# Substitutions in a minibinder against a DUF4143 protein

The target is a DUF4143 domain-containing protein from Eubacteriales.

Target sequence: MSGAFFESYVFSEIYKSYLNAGKEPPIYYYRDKDKKEIDLIIYENGALYPIEIKKSASPGKEAIKHFGVLEPVTEPDKFGELSQTKIKIGNGAVVCMANDLLPIDAKNWYVPAWMI

Starting binder sequence: GKPIDLSKLPSYKDMTFLELLNAASSFYEQIAENENDPEEVAKIIEEFERVFGMPPPSFDKSRLRTIYRQLKEKDPKGAEYIEKLLNQ

Predicted structure:
Amino acid sequence: MSGAFFESYVFSEIYKSYLNAGKEPPIYYYRDKDKKEIDLIIYENGALYPIEIKKSASPGKEAIKHFGVLEPVTEPDKFGELSQTKIKIGNGAVVCMANDLLPIDAKNWYVPAWMI
Amino acid sequence: GKPIDLSKLPSYKDMTFLELLNAASSFYEQIAENENDPEEVAKIIEEFERVFGMPPPSFDKSRLRTIYRQLKEKDPKGAEYIEKLLNQ
Repeated sequence: MSGAFFESYVFSEIYKSYLNAGKEPPIYYYRDKDKKEIDLIIYENGALYPIEIKKSASPGKEAIKHFGVLEPVTEPDKFGELSQTKIKIGNGAVVCMANDLLPIDAKNWYVPAWMI
Repeated sequence: GKPIDLSKLPSYKDMTFLELLNAASSFYEQIAENENDPEEVAKIIEEFERVFGMPPPSFDKSRLRTIYRQLKEKDPKGAEYIEKLLNQ
């Protein structure tokens, strides 16, 4: 299975998990002109939840390197209006081929694709 | 956000992906908040296994033995659960 097929598979499983729970999937993506990308972003309860998809059993911590692009959206002094909007960065994930649910850091997890 | 009531969580199989992710993070936070209360930690570990079908990955055998020693005279039922994990 190629990385593109793996990404499509994981996207479908996440999408179905919302449908199976009777919910509309609030799923988006991020790309900018500097070629920084986040495969999926879930927006819920005023927070942005960044998700990467990696076809690897042991992805490195570099998989979350682009999650920081969301930080300026939450910095109140640089955007003023954001403190009034209360947009936050929520928990993040790297959905991958690991066998176990594993923490990356305080907010981010490696999540096995089979758990979705 | 508000702390999640861990005892009311369903199995991960009945969660959306985001619910799963937030639940995992809340377990991690509550274990850290209760690290000096082995009775509460053992309950949280048991709840994690109920929800996810596996014990939390942050608890290797060395850490579990420490919790077991702390529980064995104070909370025999909690100690029995930890002993089960040690023997897996």

All structures and binding outcomes here are computed predictions, not measurements.

## Helix 1 and its surroundings

The first variant makes F17N and L18M in the binder's helix 1. F17 sits among target I14, I51, A93, V95, V111 and I116, while L18 lies against target I42, E44 and Y49. Compared with the starting design, this binder shows a large loss of predicted affinity. No reliable bound arrangement emerges. Placing a polar amide in a hydrophobic pocket is a likely cause, though L18M may contribute. The starting design remains the incumbent, the best design so far.

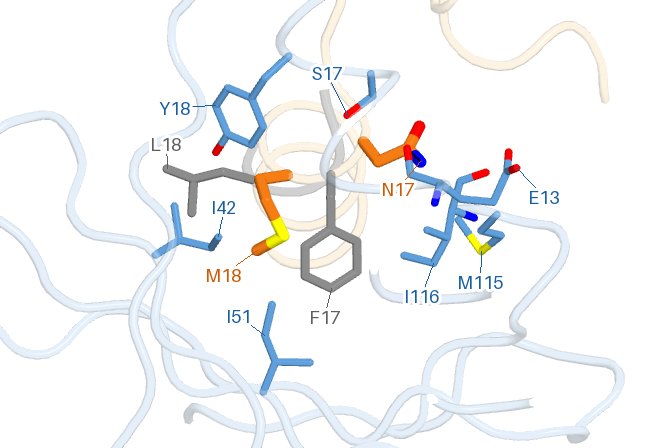
F17N and L18M near target S17, Y18, I42, I51 and I116, with old side chains gray, new ones orange and target residues blue. Each close-up shows one of several predicted models, with close polar atoms joined by dashes; the discussion ignores those that don't recur across predictions.

Next come Y28A in helix 1 and M54Q in a loop. Binder Y28 touches target P103 and W109, and M54 touches target D100, L101, W114 and M115. The change seems to help predicted binding, and this variant becomes the incumbent. A28 still meets W109, while Q54 stays against D100 and hydrogen bonds to the L101 backbone. That bond may outweigh the lost nonpolar contact, but neither substitution is tested alone.

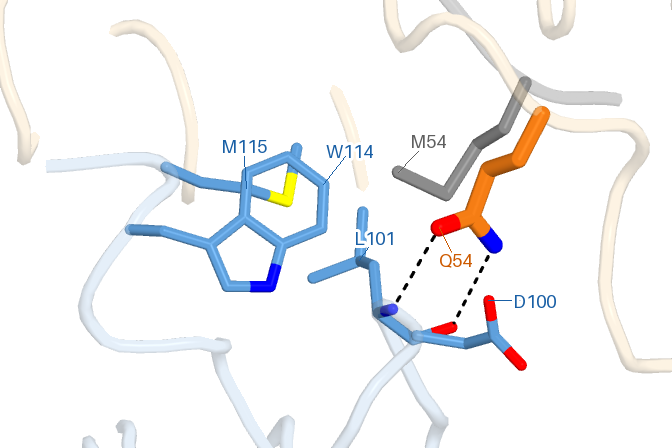
M54Q beside target D100, L101, W114 and M115.

L21I, N22I and A24F alter the middle of helix 1. Binder L21 covers target N91, G92, A93 and W109, N22 hydrogen bonds to N91, and A24 touches W109. Introduced into the incumbent, they produce a large loss in predicted binding. The model cannot place the binder with confidence. Two β-branched residues and a bulky ring may keep this helix face from lying close to the target.

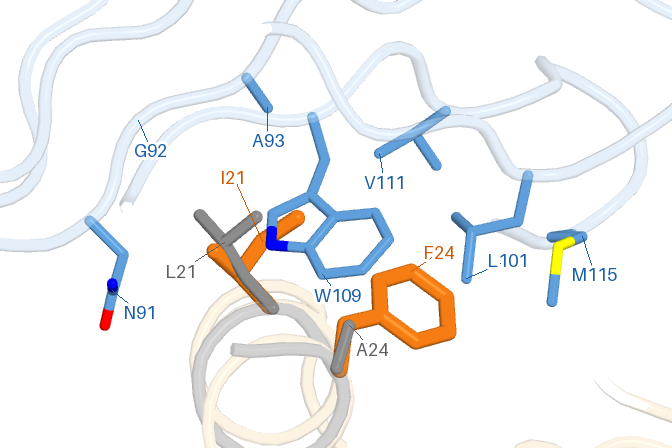
L21I and A24F with target N91, G92, A93, L101 and W109.

Y12H and S25Q replace a binder loop residue touching target M115 and a helix serine hydrogen bonded to target N91 and W109. This sequence is predicted to bind about as tightly as the incumbent, which stays. H12 adds contact with target W114 and a bond to the M115 backbone. Q25 rests against N91, keeps the W109 bond and bonds to the target A106 backbone. Losses elsewhere, including binder L18's contact with target I42, may offset these gains.

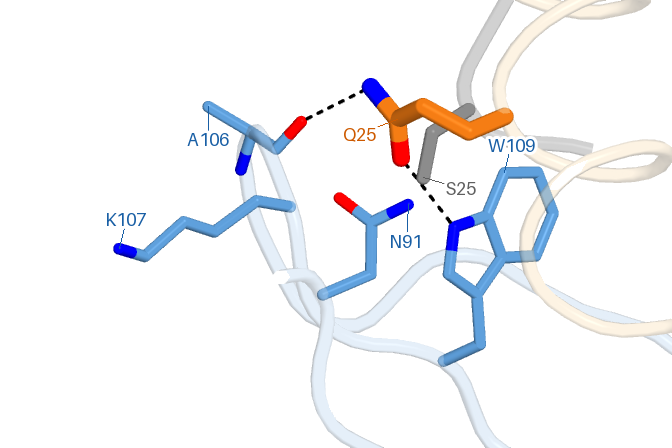
S25Q among target N91, A106, K107 and W109.

L20F and S25F put rings where binder L20 touches target M115 and S25 bonds to target N91 and W109. Under these substitutions, the interface is expected to become much weaker. F20 reaches target L101 and V111 as well as M115, and F25 lies against target N91 and K107 without the serine's hydrogen bonds. Binder F17 also loses target A93 and V111, suggesting that the added bulk partly unseats it.

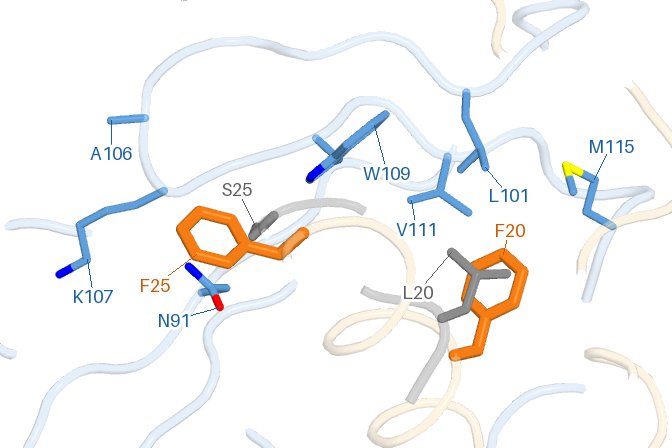
S25F and L20F with target N91, L101, K107, W109, V111 and M115.

A28H is paired with F48M in helix 2. Binder A28 touches target W109, and F48 only grazes target L101. Note on this pair: predicted binding goes down. H28 meets target P103 and W109, as the original tyrosine does, while M48 makes no lasting contact. Binder F17 again loses target A93 and V111. A small residue at 28 may let the helix settle better, though this position never changes alone.

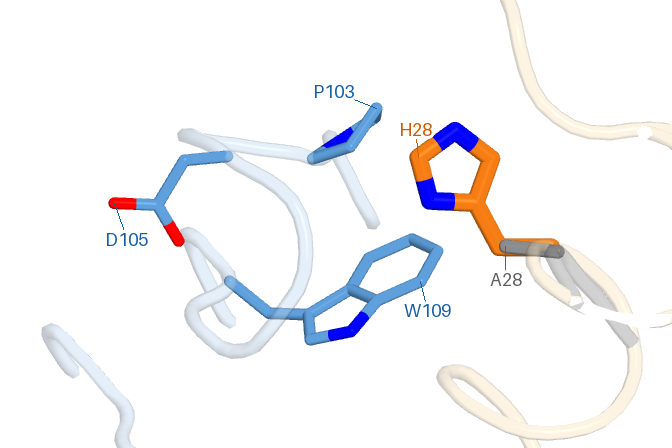
A28H near target P103, D105 and W109.

## The hydrophobic pocket and its rim

L18T and L21F change the binder leucine facing target I42, E44 and Y49 and the one covering target N91, G92, A93 and W109. Relative to the incumbent, the variant shows a large loss of modeled affinity. Yet T18 hydrogen bonds to target Y18 and E44, and F21 keeps the leucine's partners while adding Y49. The contacts do not explain the loss.

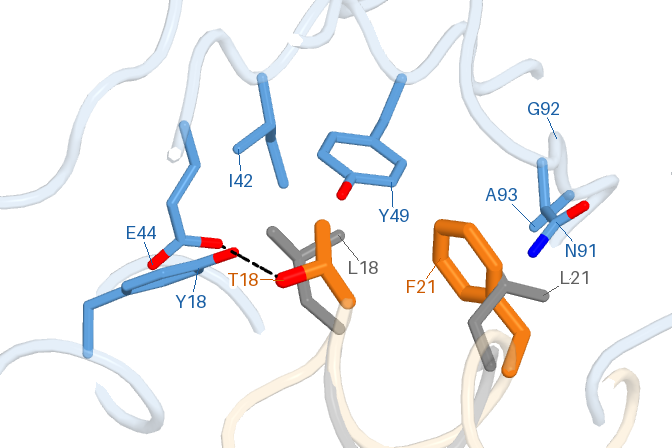
L21F and L18T with target Y18, I42, E44, Y49, N91 and A93.

F17Y, L18V and N22H arrive together. Binder F17 fills the hydrophobic pocket, L18 meets target I42, E44 and Y49, and N22 bonds to target N91. The change seems to hurt predicted binding. The binder shifts: its Y17 no longer reaches target A93, V95 or V111, and its L21 leaves target G92, A93 and W109. V18 keeps the leucine's partners, and H22 bonds to Y49. The pocket may tolerate a hydroxyl poorly, since burying one without a partner is costly.

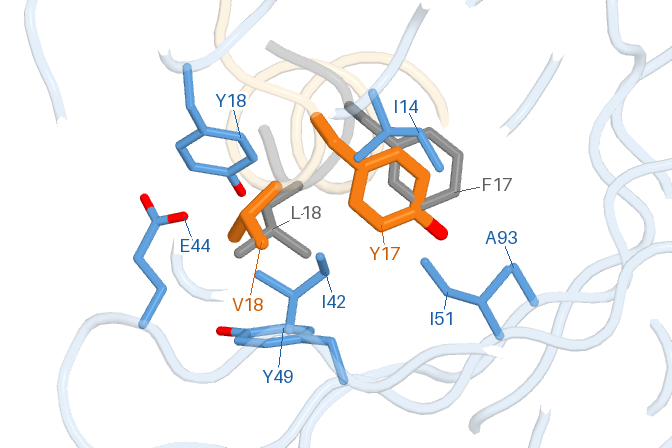
F17Y and L18V among target I14, Y18, I42, E44, Y49, I51 and A93.

Y12W, F17W and L21H replace the binder residues on target M115, in the pocket, and against target N91 to A93 and W109, respectively. Placed in the incumbent, they produce a large drop in computed binding. No dependable complex forms in the model. Tryptophan may be too large for the pocket and histidine too polar for the leucine's site, but their effects cannot be separated.

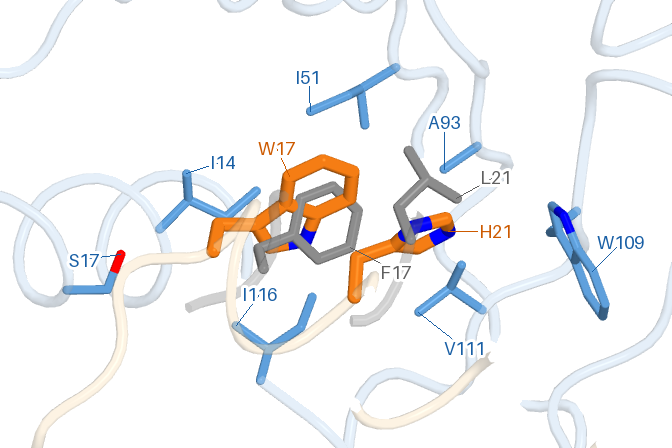
F17W and L21H with target I14, I51, A93, W109, V111 and I116.

L18Y and P57G replace the binder leucine on target I42, E44 and Y49 and a loop proline on target L102 and P103. This sequence binds with roughly unchanged tightness in the prediction and is not kept. The new tyrosine loses I42 but hydrogen bonds to target N45, while G57 only brushes the target. Binder F17 picks up I42 as L21 loses target W109, so gains and losses may cancel.

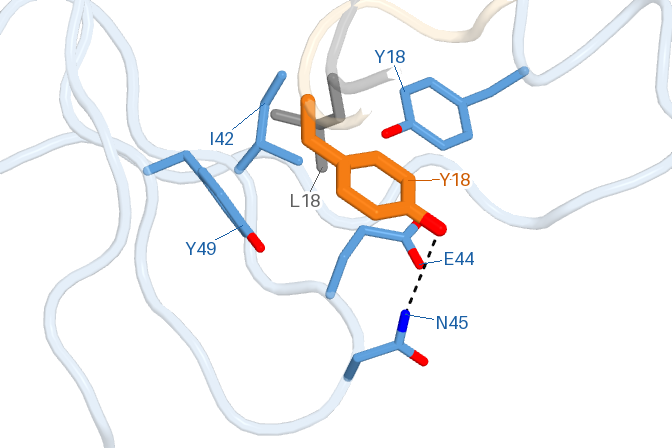
Binder L18Y beside target Y18, I42, E44, N45 and Y49.

Y12H and S25Q return, now with L18V. In the incumbent, Y12 touches target M115, L18 meets target I42, E44 and Y49, and S25 bonds to target N91 and W109. Under these substitutions, the interface is expected to become stronger, and all three are carried forward. H12 bonds to the M115 backbone, and Q25 to N91, W109 and the target A106 backbone. V18 keeps the leucine's partners, and its backbone bonds to target Y18. Because the other two substitutions together are neutral, L18V makes the difference in this background. Its shorter side chain may let the start of the helix sit closer.

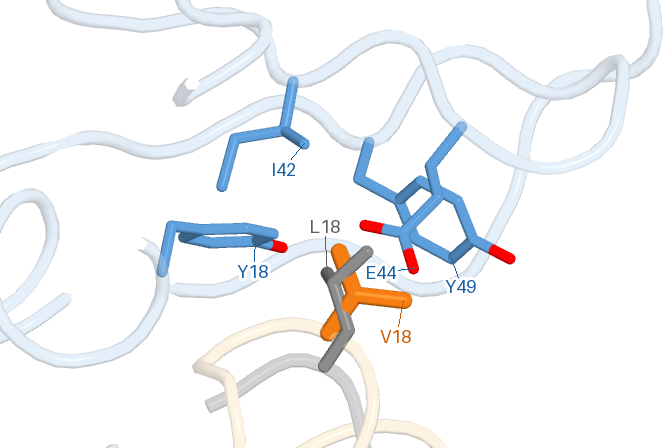
Binder L18V with target Y18, I42, E44 and Y49.

T16N and V18Q follow. Binder T16, in the loop before helix 1, leans on target Y18, while V18 holds that backbone bond and touches target I42, E44 and Y49. Note on this variant: predicted binding falls sharply. N16 still meets target Y18, but Q18 retains only Y49, to which it hydrogen bonds. Binder F17 loses a backbone bond to target S17. A long polar side chain probably fits this rim less snugly than valine.

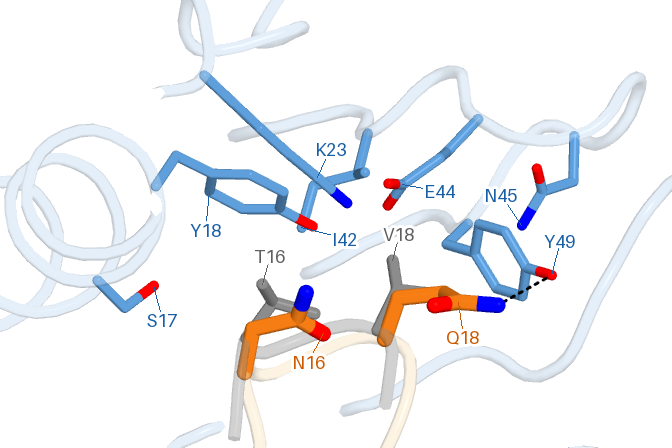
V18Q and T16N near target S17, Y18, I42, E44 and Y49.

## The loops and both helices

T16W, F52Y and Q54E span the interface. Binder T16 touches target Y18, F52 in helix 2 touches target L101 and M115, and Q54 now rests on target W114. Against the incumbent, this binder shows a large loss of predicted affinity. Its placement is too uncertain to read contacts. Bulk at 16, a buried hydroxyl at 52 or a negative charge near target D100 could each be responsible.

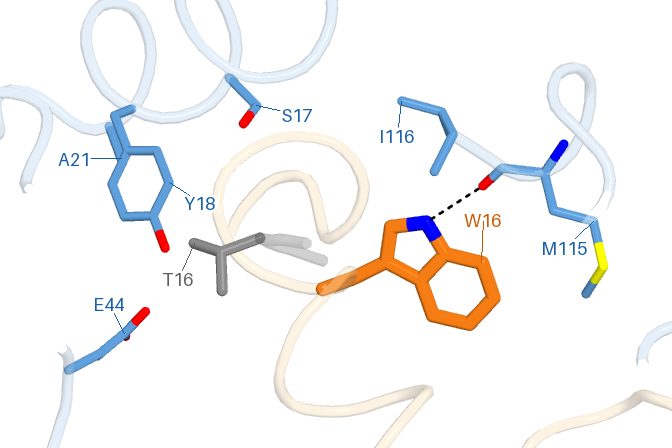
T16W near target S17, Y18, A21, E44, M115 and I116.

H12Y restores the binder's original tyrosine, alongside V18I. H12 touches target W114 and M115 and bonds to the M115 backbone, while V18 sits on target I42, E44 and Y49. The change seems to hurt modeled binding. Y12 keeps only its contact with M115, without the bond. I18 retains valine's side-chain partners, but the binder's backbone bonds to target S17 and Y18 disappear. Losing hydrogen bonds at both sites plausibly explains the decline.

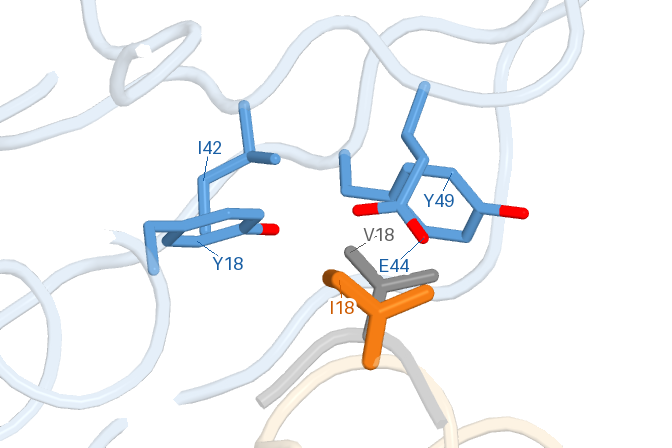
Binder V18I with target Y18, I42, E44 and Y49.

E40K in helix 2 and P55V in a loop change binder residues with no persistent target contact. Introduced into the incumbent, they produce a gain in predicted binding, and both are kept. Neither new side chain engages the target steadily. Binder Q54, however, leaves target W114 and hydrogen bonds to target D100 and the backbones of N99 and L101. Removing the neighboring proline may let the loop adjust, though the charge reversal at 40 could also matter.

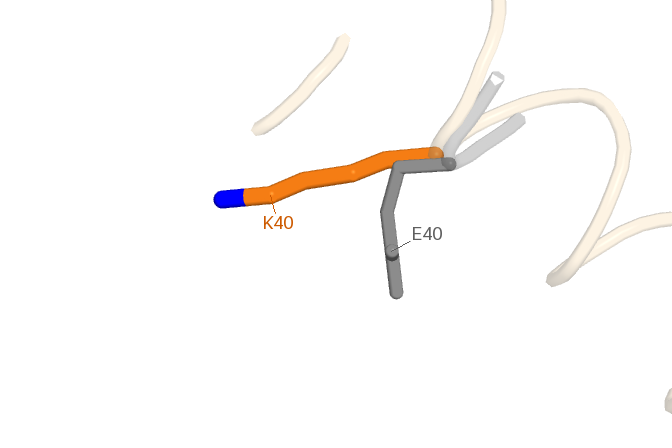
E40K on the binder, with no target residue close enough to be drawn.

V18I, N22W and Q25Y enlarge three side chains on helix 1. Binder V18 sits on the pocket rim, N22 skims target Y49 and N91, and Q25 bonds to target N91, W109 and the A106 backbone. This sequence is predicted to bind far more loosely. I18 keeps the rim's side-chain contacts, W22 finds little to touch, and Y25 meets target N91, L101 and W109 without hydrogen bonding. The binder shifts, and H12 loses target W114 and M115. Lost polar anchoring and added bulk probably both contribute.

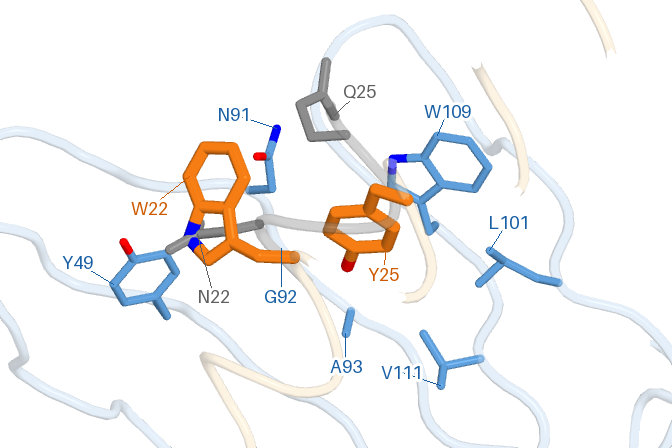
Q25Y and N22W with target Y49, N91, L101, W109 and V111.

## The whole interface

The best design carries Y12H, L18V, S25Q, Y28A, E40K, M54Q and P55V. It is predicted to bind far better than the starting design, with a confidently modeled interface.

Final binder sequence: GKPIDLSKLPSHKDMTFVELLNAAQSFAEQIAENENDPEKVAKIIEEFERVFGQVPPSFDKSRLRTIYRQLKEKDPKGAEYIEKLLNQ

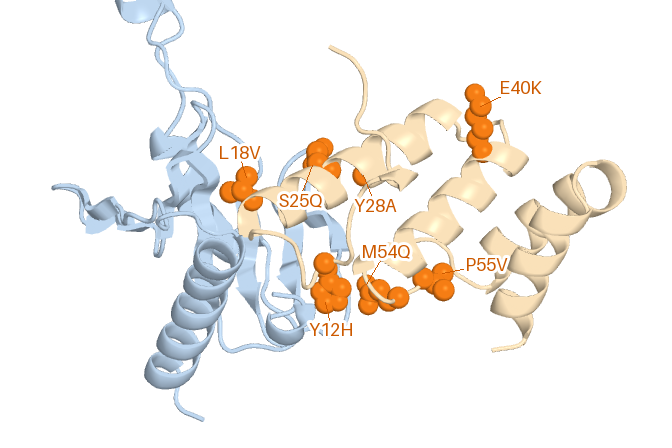
The final complex, with the target pale blue, the binder pale orange and side chains that differ from the start as orange spheres.

The predictions favor a hydrophobic center on helix 1, with binder F17 in the pocket formed by target I14, I42, I51, A93, V95, V111 and I116, and binder L21 against target N91, A93 and W109. Every variant that replaces either fares worse, though always alongside other substitutions. Compact side chains suit the surroundings: threonine at binder position 16, valine at 18, and alanine at 24 and 28. Binder L20, F48 and F52 cover the nonpolar patch at target L101 and M115.

At the edges, the predictions favor side chains that hydrogen bond to the target backbone: binder H12 to M115, Q25 to A106, and Q54 to N99 and L101. They disfavor combinations that put polar or larger residues at binder positions 17 and 21, or add aromatic bulk at 16, 20, 22, 24 or 25. Extra contacts alone do not ensure better predicted binding, and they appear most useful when helix 1 stays closely seated.